Side-chain requirements of a minibinder against thioredoxin domain-containing protein 17

A methionine on a helix near the C-terminus of thioredoxin domain-containing protein 17 was the most distinctive residue of the site studied here. Together with nearby leucines it formed a nonpolar patch, bordered by loops rich in charged side chains. An 81-residue minibinder faced this surface, mainly through its first helix. All structures were computed, and each effect described reflects how a structure prediction model rated the interface, not a measurement.

Target sequence: MVRRINVEGYEAVKKAIEENSNSNSLFVLFCGSKDDKGKSWCPDCVAAEPIIEEGLKIAPEDSVFIYCSVGDRTYWKDPNNEFRKDPNFKLTSVPTLVKWNTPRRLDDEQCKSAALVTMLFEE

Starting binder: DLDIKNMNEEGVSLQVDADGTDAKITVKSGLSKKEAYKAYKKLFWDLVRLKQLAIDNGDDKRIEIIANALKKDLAELKAKL

This is the structural model for those sequences.
């Protein structure tokens, strides 16, 4: 069973990653923050979430999956936000799905491909 | 720096044209479906890594070339596997 963690913001995701650094498979999804109805301001994130949810079914059972809300649209559009600047993240889009401690990541268009999402989770 | 214009892995090759506007993936005749998928995965993840390096270096032209190659890989994945 994949362990699921929801965090909001840059400091919280750094802490969650550090606390789970010993996991065999650690995946992090970065998405625009959700409103009171649970819907992200980012349409690509909304489209990708059910695809990623389906793909998680084939991830290794001992995997950790972190869902990170990066912030509101204004924060994300700031080119100097922490997620864009930090070399460990260096995000250029949301959604971005990363297998932590590997160079493997999927950008916003790739996160909408069931084949690529499966490819990330299977190893 | 890796040369992204001519990448090859176990019978699967990627060629990017001189101006970086198009990419072609070729699968060697006789390669099994499983072998082709394994080689394709390695090429795909190598391109993703190289794209991130280009982003780190602010190399906008190289980012565009690799992004186009990755889009072509999505179409080839559906067609081959």

Each mutant was made from, and compared with, the best design so far, called the incumbent. All mutations were in the binder, and every residue numbered above 81 belongs to the target.

1. Ala69→Ser altered a position on the binder's second helix that had no stable contact with the target. Predicted affinity was lower, and the starting design remained the incumbent. The serine made no lasting contact either, so the contacts did not explain the loss.

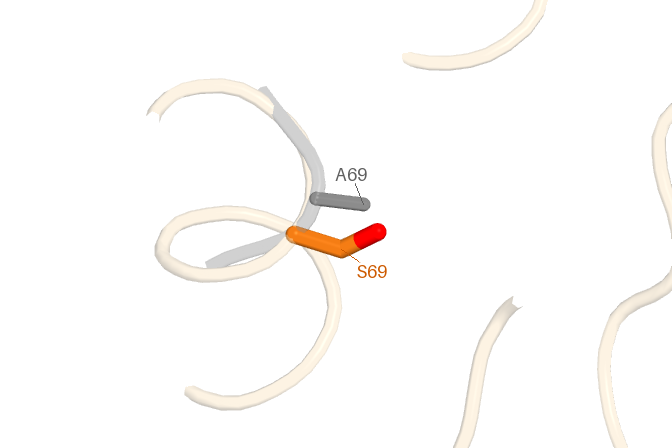
Ala69→Ser, with the old side chain in gray and the new in orange; target residues, blue in the close-ups, are here too distant to be drawn. The close-ups each come from a single predicted structure, whose polar contacts are dashed; a bond that most other predictions lack is treated as absent in the text.

2. Gln52→Met replaced a first-helix glutamine that lay against the target's Arg105 and hydrogen-bonded to it. The modelled interaction got weaker, and the mutation was dropped. Methionine rested against Lys90 and Arg105, while the binder's Tyr40 reached Met119 and its Asp56 formed a salt bridge with Lys90. In this background, the lost hydrogen bond may have outweighed those gains.

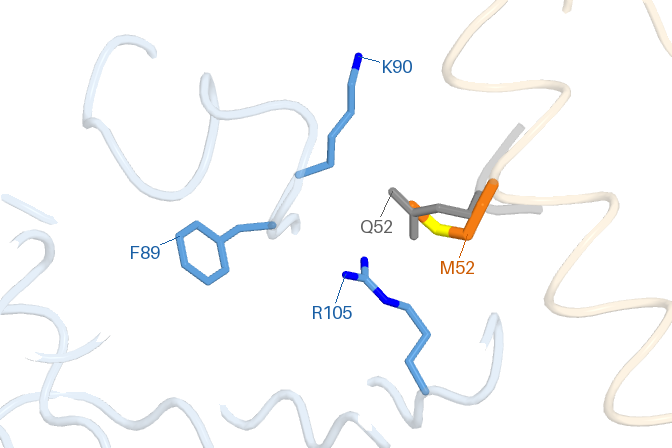
Gln52→Met beside the target's Phe89, Lys90 and Arg105.

3. Tyr37→Val + Phe44→Glu + Trp45→Lys changed the first-helix aromatic residues around the target's Met119. Tyr37 had also hydrogen-bonded to Glu122, Phe44 had touched Leu106 and Leu116, and Trp45 had covered Arg104, Leu106 and Leu120. The combination was predicted to be very harmful and was discarded. The binder could no longer be placed reliably, plausibly because charged groups now faced a nonpolar patch, although the separate effects were unknown.

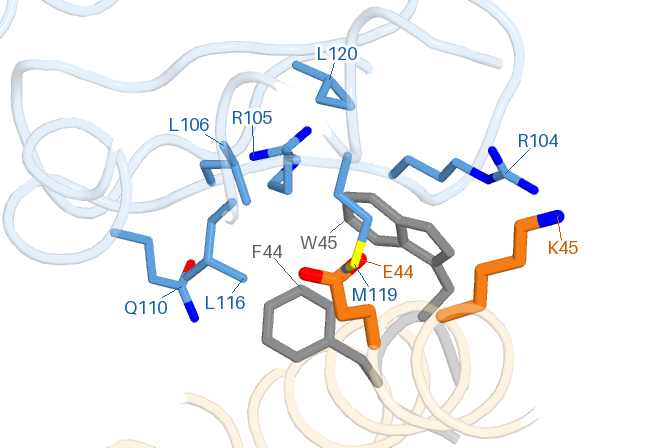
Trp45→Lys + Phe44→Glu, overlaid on the incumbent's pose, with target residues including Arg104, Leu106, Leu116 and Met119.

4. Tyr40→Ala + Phe44→Trp + Ile55→Phe removed a ring with no regular target contact, enlarged the ring on Leu106, Leu116 and Met119, and replaced the isoleucine touching Thr92. Predicted affinity was far lower, and the incumbent stood. No dependable binding geometry emerged. Tryptophan may have been too bulky at position 44, but the accompanying mutations could also have been responsible.

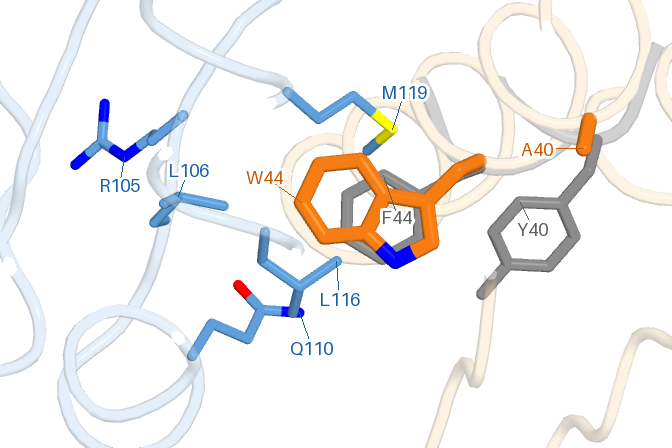
Phe44→Trp + Tyr40→Ala near the target's Arg105, Leu106, Gln110, Leu116 and Met119.

5. Lys41→Met + Val48→Leu + Gln52→Glu involved a lysine that touched Met119 and paired with Glu122, along with the valine and glutamine that met Arg105. These mutations were predicted to weaken binding greatly, and none was kept. The arrangement of the complex was too uncertain to assign new contacts. Methionine cannot form the salt bridge to Glu122, which offered one possible cause.

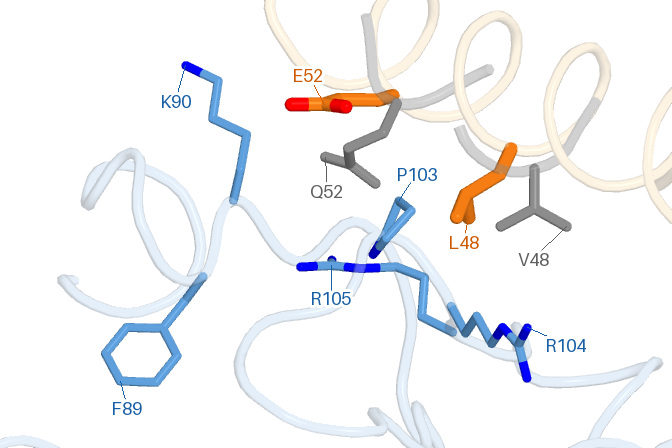
Gln52→Glu + Val48→Leu, superimposed on the incumbent's pose, with the target's Phe89, Lys90, Pro103, Arg104 and Arg105.

6. Val48→Lys + Gln52→Met + Leu77→Val again changed the partners of Arg105, together with a second-helix leucine that lacked a steady contact. The modelled interface deteriorated sharply, leaving the incumbent in place. Lys48 hydrogen-bonded to Gln110 and the backbone of Arg105, Met52 leaned on Arg105, and Val77 remained unengaged. The binder shifted, bringing its Trp45 onto Pro103 and losing the salt bridge from its Lys51 to Asp107. The new hydrogen bonds may have come at the expense of the overall fit.

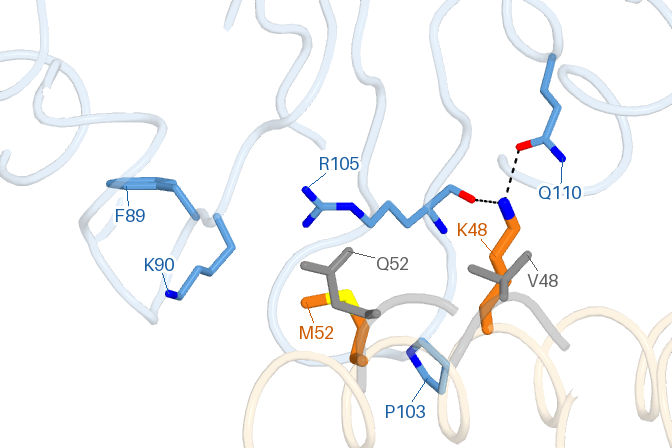
Val48→Lys + Gln52→Met among the target's Phe89, Lys90, Pro103, Arg105 and Gln110.

7. Asp59→Tyr put an aromatic ring at a binder loop position with no persistent target contact. It was predicted to be harmful and was not retained. Tyrosine found no partner, and although the binder's Tyr40 gained contact with Met119, nothing at the interface accounted for the decline.

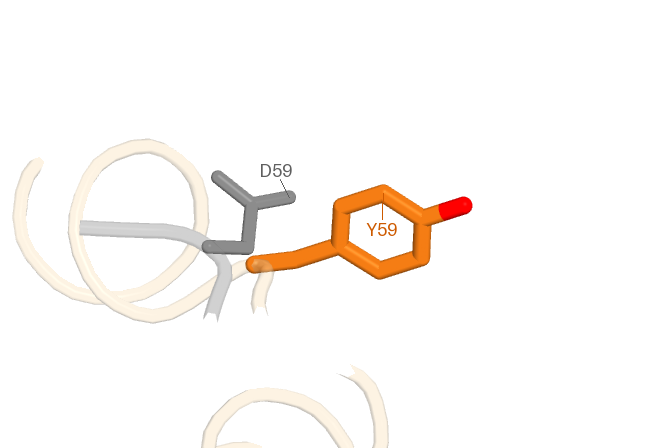
Asp59→Tyr, with no target residue near enough to be drawn.

8. Phe44→Ile exchanged the ring lying on Leu106, Leu116 and Met119 for a smaller, branched side chain. The modelled interaction became much weaker, so phenylalanine stayed. Isoleucine kept only the contact with Met119, while the binder's Val48 came against Gln110. Nonpolar character alone was apparently insufficient, and the position seemed to need a shape that fitted against the leucines.

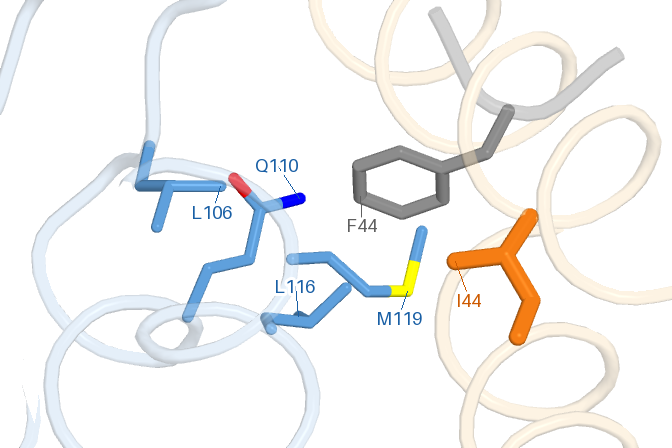
Phe44→Ile facing the target's Leu106, Gln110, Leu116 and Met119.

9. Tyr37→Asn + Trp45→Gln + Leu77→Val substituted amides for the tyrosine at Met119 and Glu122 and for the tryptophan at Arg104, Leu106, Met119 and Leu120. It also shortened the unengaged Leu77. Predicted affinity was much lower, and the mutant was set aside. No trustworthy placement was obtained. Loss of aromatic cover over the nonpolar patch was a likely cause, though no single mutation could be blamed.

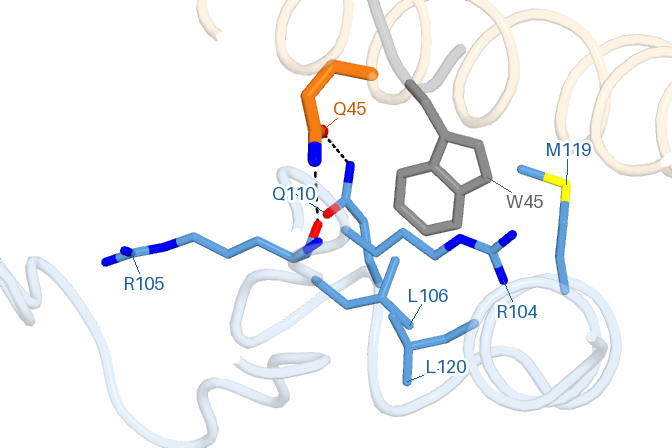
Trp45→Gln with target residues including Arg104, Leu106, Met119 and Leu120.

10. Trp45→Leu changed only the tryptophan spanning Arg104, Leu106, Met119 and Leu120, keeping the position nonpolar. This was predicted to weaken binding severely, and the incumbent was retained. The binder had no well-defined position on the target, suggesting that leucine could not substitute for a broad, flat ring.

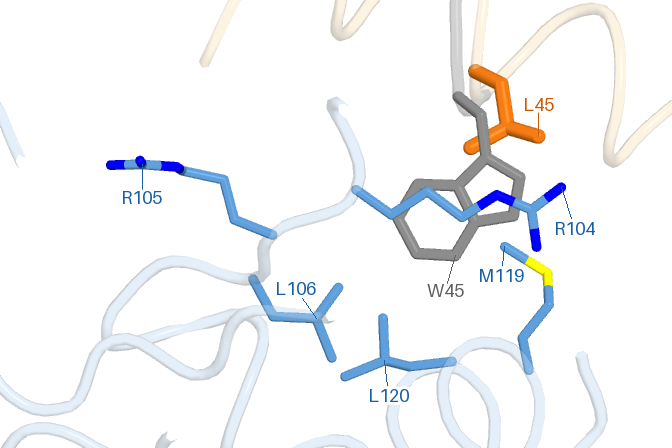
Trp45→Leu, overlaid on the incumbent's pose, with the target's Arg104, Arg105, Leu106, Met119 and Leu120.

11. Phe44→Arg introduced a long, positively charged side chain where the ring had met Leu106, Leu116 and Met119. The mutation was predicted to be highly harmful and was rejected. The complex could not be modelled with confidence. Burying a charge among nonpolar groups is costly, and arginine probably also lacked the fit of phenylalanine.

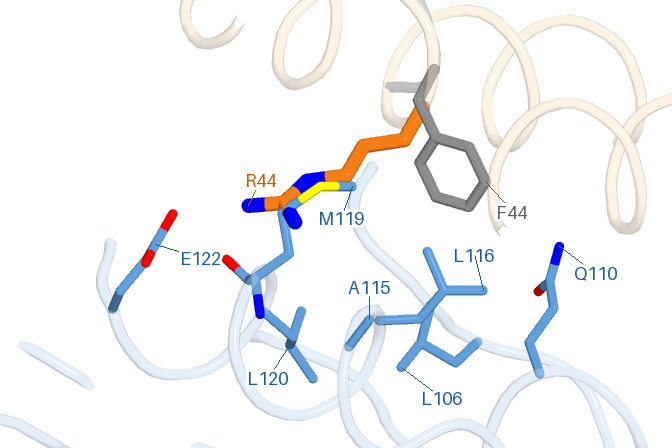
Phe44→Arg, superimposed on the incumbent's pose, with target residues including Leu106, Leu116, Met119 and Glu122.

12. Arg49→Ile replaced a first-helix arginine resting on the target's Pro103. The modelled interface deteriorated, and arginine was kept. Isoleucine still touched Pro103, and the binder's Tyr40 gained contact with Met119, so the contacts gave no clear reason.

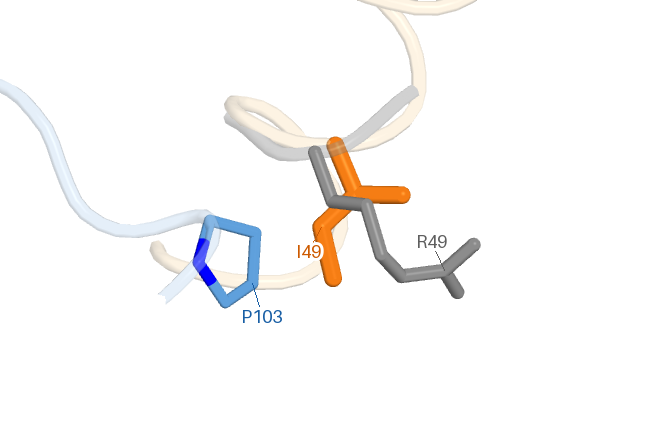
Arg49→Ile next to the target's Pro103.

13. Gln52→Arg + Asp59→Trp + Asp73→Ile changed the glutamine hydrogen-bonded to Arg105, plus aspartates in a loop and the second helix that had no stable target contact. Predicted affinity was higher, and this mutant became the incumbent. Arg52 hydrogen-bonded to the backbone of Lys90 and lay against Arg105, despite their like charges. The binder's Asp56 formed a salt bridge with Lys90 and its Leu74 reached Ser113, whereas Trp59 and Ile73 had no steady partners. A firmer hold on Lys90 may have helped, but the gain could not be assigned to any one mutation.

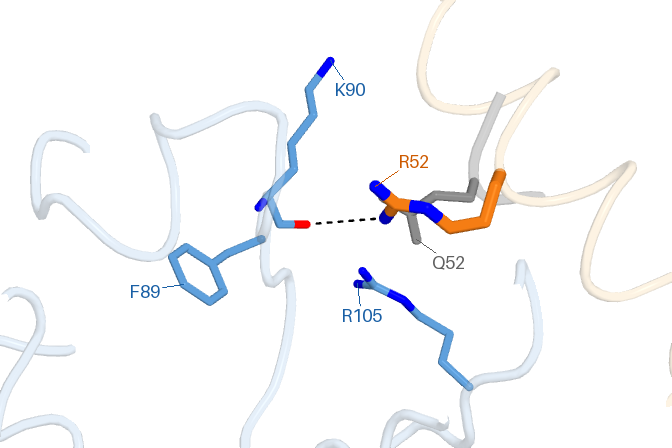
Gln52→Arg beside the target's Phe89, Lys90 and Arg105.

14. Arg52→Met replaced the new arginine, which bonded to the Lys90 backbone and sat close to Arg105. The modelled interaction got stronger, and the mutant took over as incumbent. Methionine packed against both residues, and the binder's Val48 regained contact with Arg105. Relief of charge repulsion was a reasonable explanation. This did not contradict mutant 2, where methionine had been compared with glutamine and both Asp59 and Asp73 were still present.

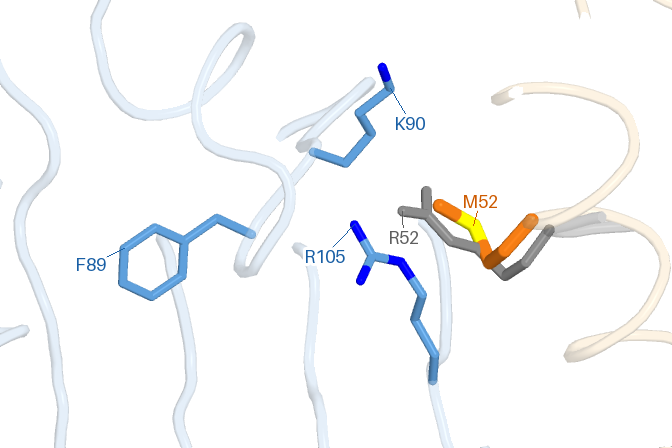
Arg52→Met with the target's Phe89, Lys90 and Arg105.

15. Trp45→Phe reduced the size of the aromatic group covering Arg104, Leu106, Met119 and Leu120. The change was predicted to be harmless but offered no clear gain, so the incumbent stood. Phenylalanine lost Leu106, kept the other partners and added Pro103, while the binder's Tyr37 met Met119 and its Ile55 met Thr92. Set against the leucine of mutant 10, albeit in a different background, this suggested that a ring mattered more than its exact size.

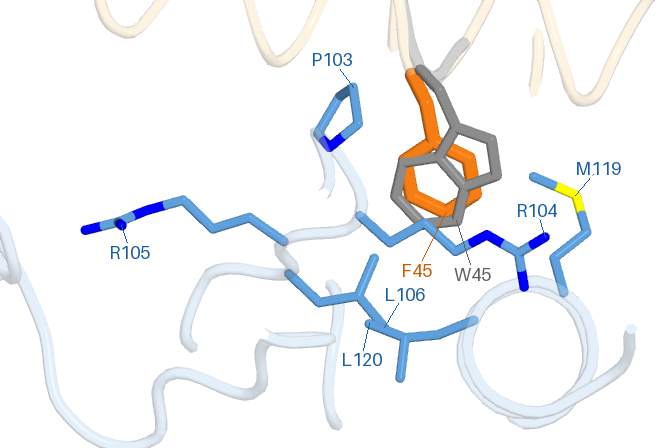
Trp45→Phe among the target's Pro103, Arg104, Arg105, Leu106, Met119 and Leu120.

16. Arg49→Pro altered a first-helix residue that by then only grazed Pro103. Predicted affinity was far lower, and the mutation was discarded. The binder's Pro49 and Val48 both contacted Pro103, and Met52 made a backbone hydrogen bond with Lys90. However, Tyr37 lost its packing against Glu122, Leu74 left Leu116, and Glu64 approached the similarly charged Asp107. Proline cannot donate a helical hydrogen bond and probably distorted the helix, which would explain such scattered changes.

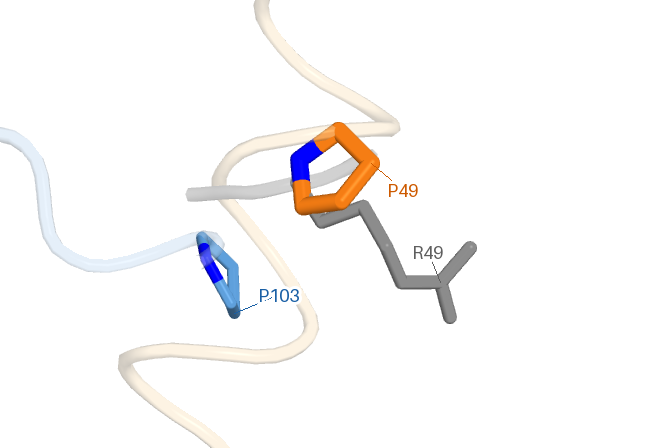
Arg49→Pro next to the target's Pro103.

17. Ala36→Lys + Trp45→Phe + Lys78→Leu combined replacement of the tryptophan on Arg104, Leu106, Met119 and Leu120 with mutations at an unengaged position in each helix. Predicted affinity was essentially unchanged, and the incumbent was kept. Phe45 touched Arg104, Met119 and Leu120, Leu78 just brushed Ala115, and Lys36 found no stable partner. The result was again consistent with either ring serving at position 45.

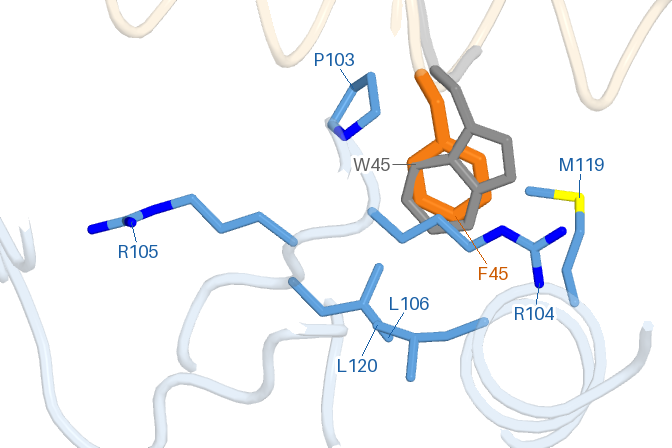
Trp45→Phe in mutant 17, with the target's Pro103, Arg104, Arg105, Leu106, Met119 and Leu120.

The best design overall was mutant 14, which differed from the start by Gln52→Met + Asp59→Trp + Asp73→Ile. Its predicted affinity was far higher than that of the starting binder, and its interface was modelled with confidence.

Final binder: DLDIKNMNEEGVSLQVDADGTDAKITVKSGLSKKEAYKAYKKLFWDLVRLKMLAIDNGWDKRIEIIANALKKILAELKAKL

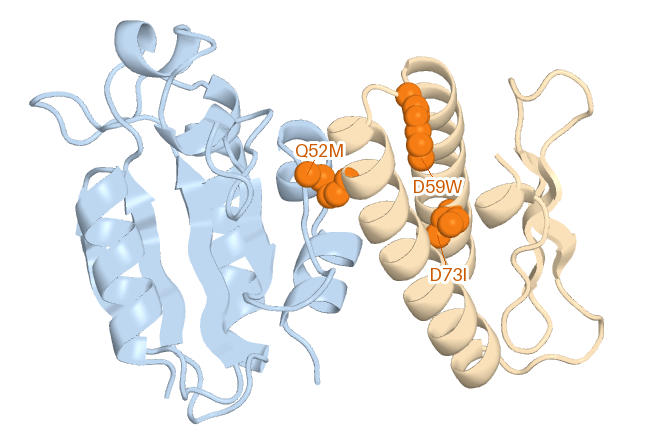
The final complex, with the target in pale blue, the binder in pale orange and the side chains that differ from the start as orange spheres.

The predictions favored a binder that laid aromatic side chains over the target's Met119 and the neighboring Leu106, Leu116 and Leu120. Binder position 44 did best with phenylalanine, while position 45 accepted tryptophan or phenylalanine. Around this core, the binder's Val48 rested on Arg105 and its Leu74 on Ser113 and Leu116. Complementary polar groups lined the rim, where Tyr37 and Lys41 engaged Glu122, Lys51 paired with Asp107, and Asp56 paired with Lys90, although none of these was tested alone. At position 52, uncharged methionine was preferred to arginine beside Lys90 and Arg105, but it ranked below glutamine in the starting background. The favored design therefore included Trp59 and Ile73 as well, whose roles the contacts did not explain.

The predictions argued against isoleucine or a charged residue at position 44, leucine at position 45, and replacing Arg49 with isoleucine or, especially, proline. Polar residues at position 45 and larger ones at position 48 also fared poorly, but were seen only alongside other mutations. New peripheral contacts were no guarantee of a predicted gain, and the favored designs all preserved the aromatic core and the helix that carried it.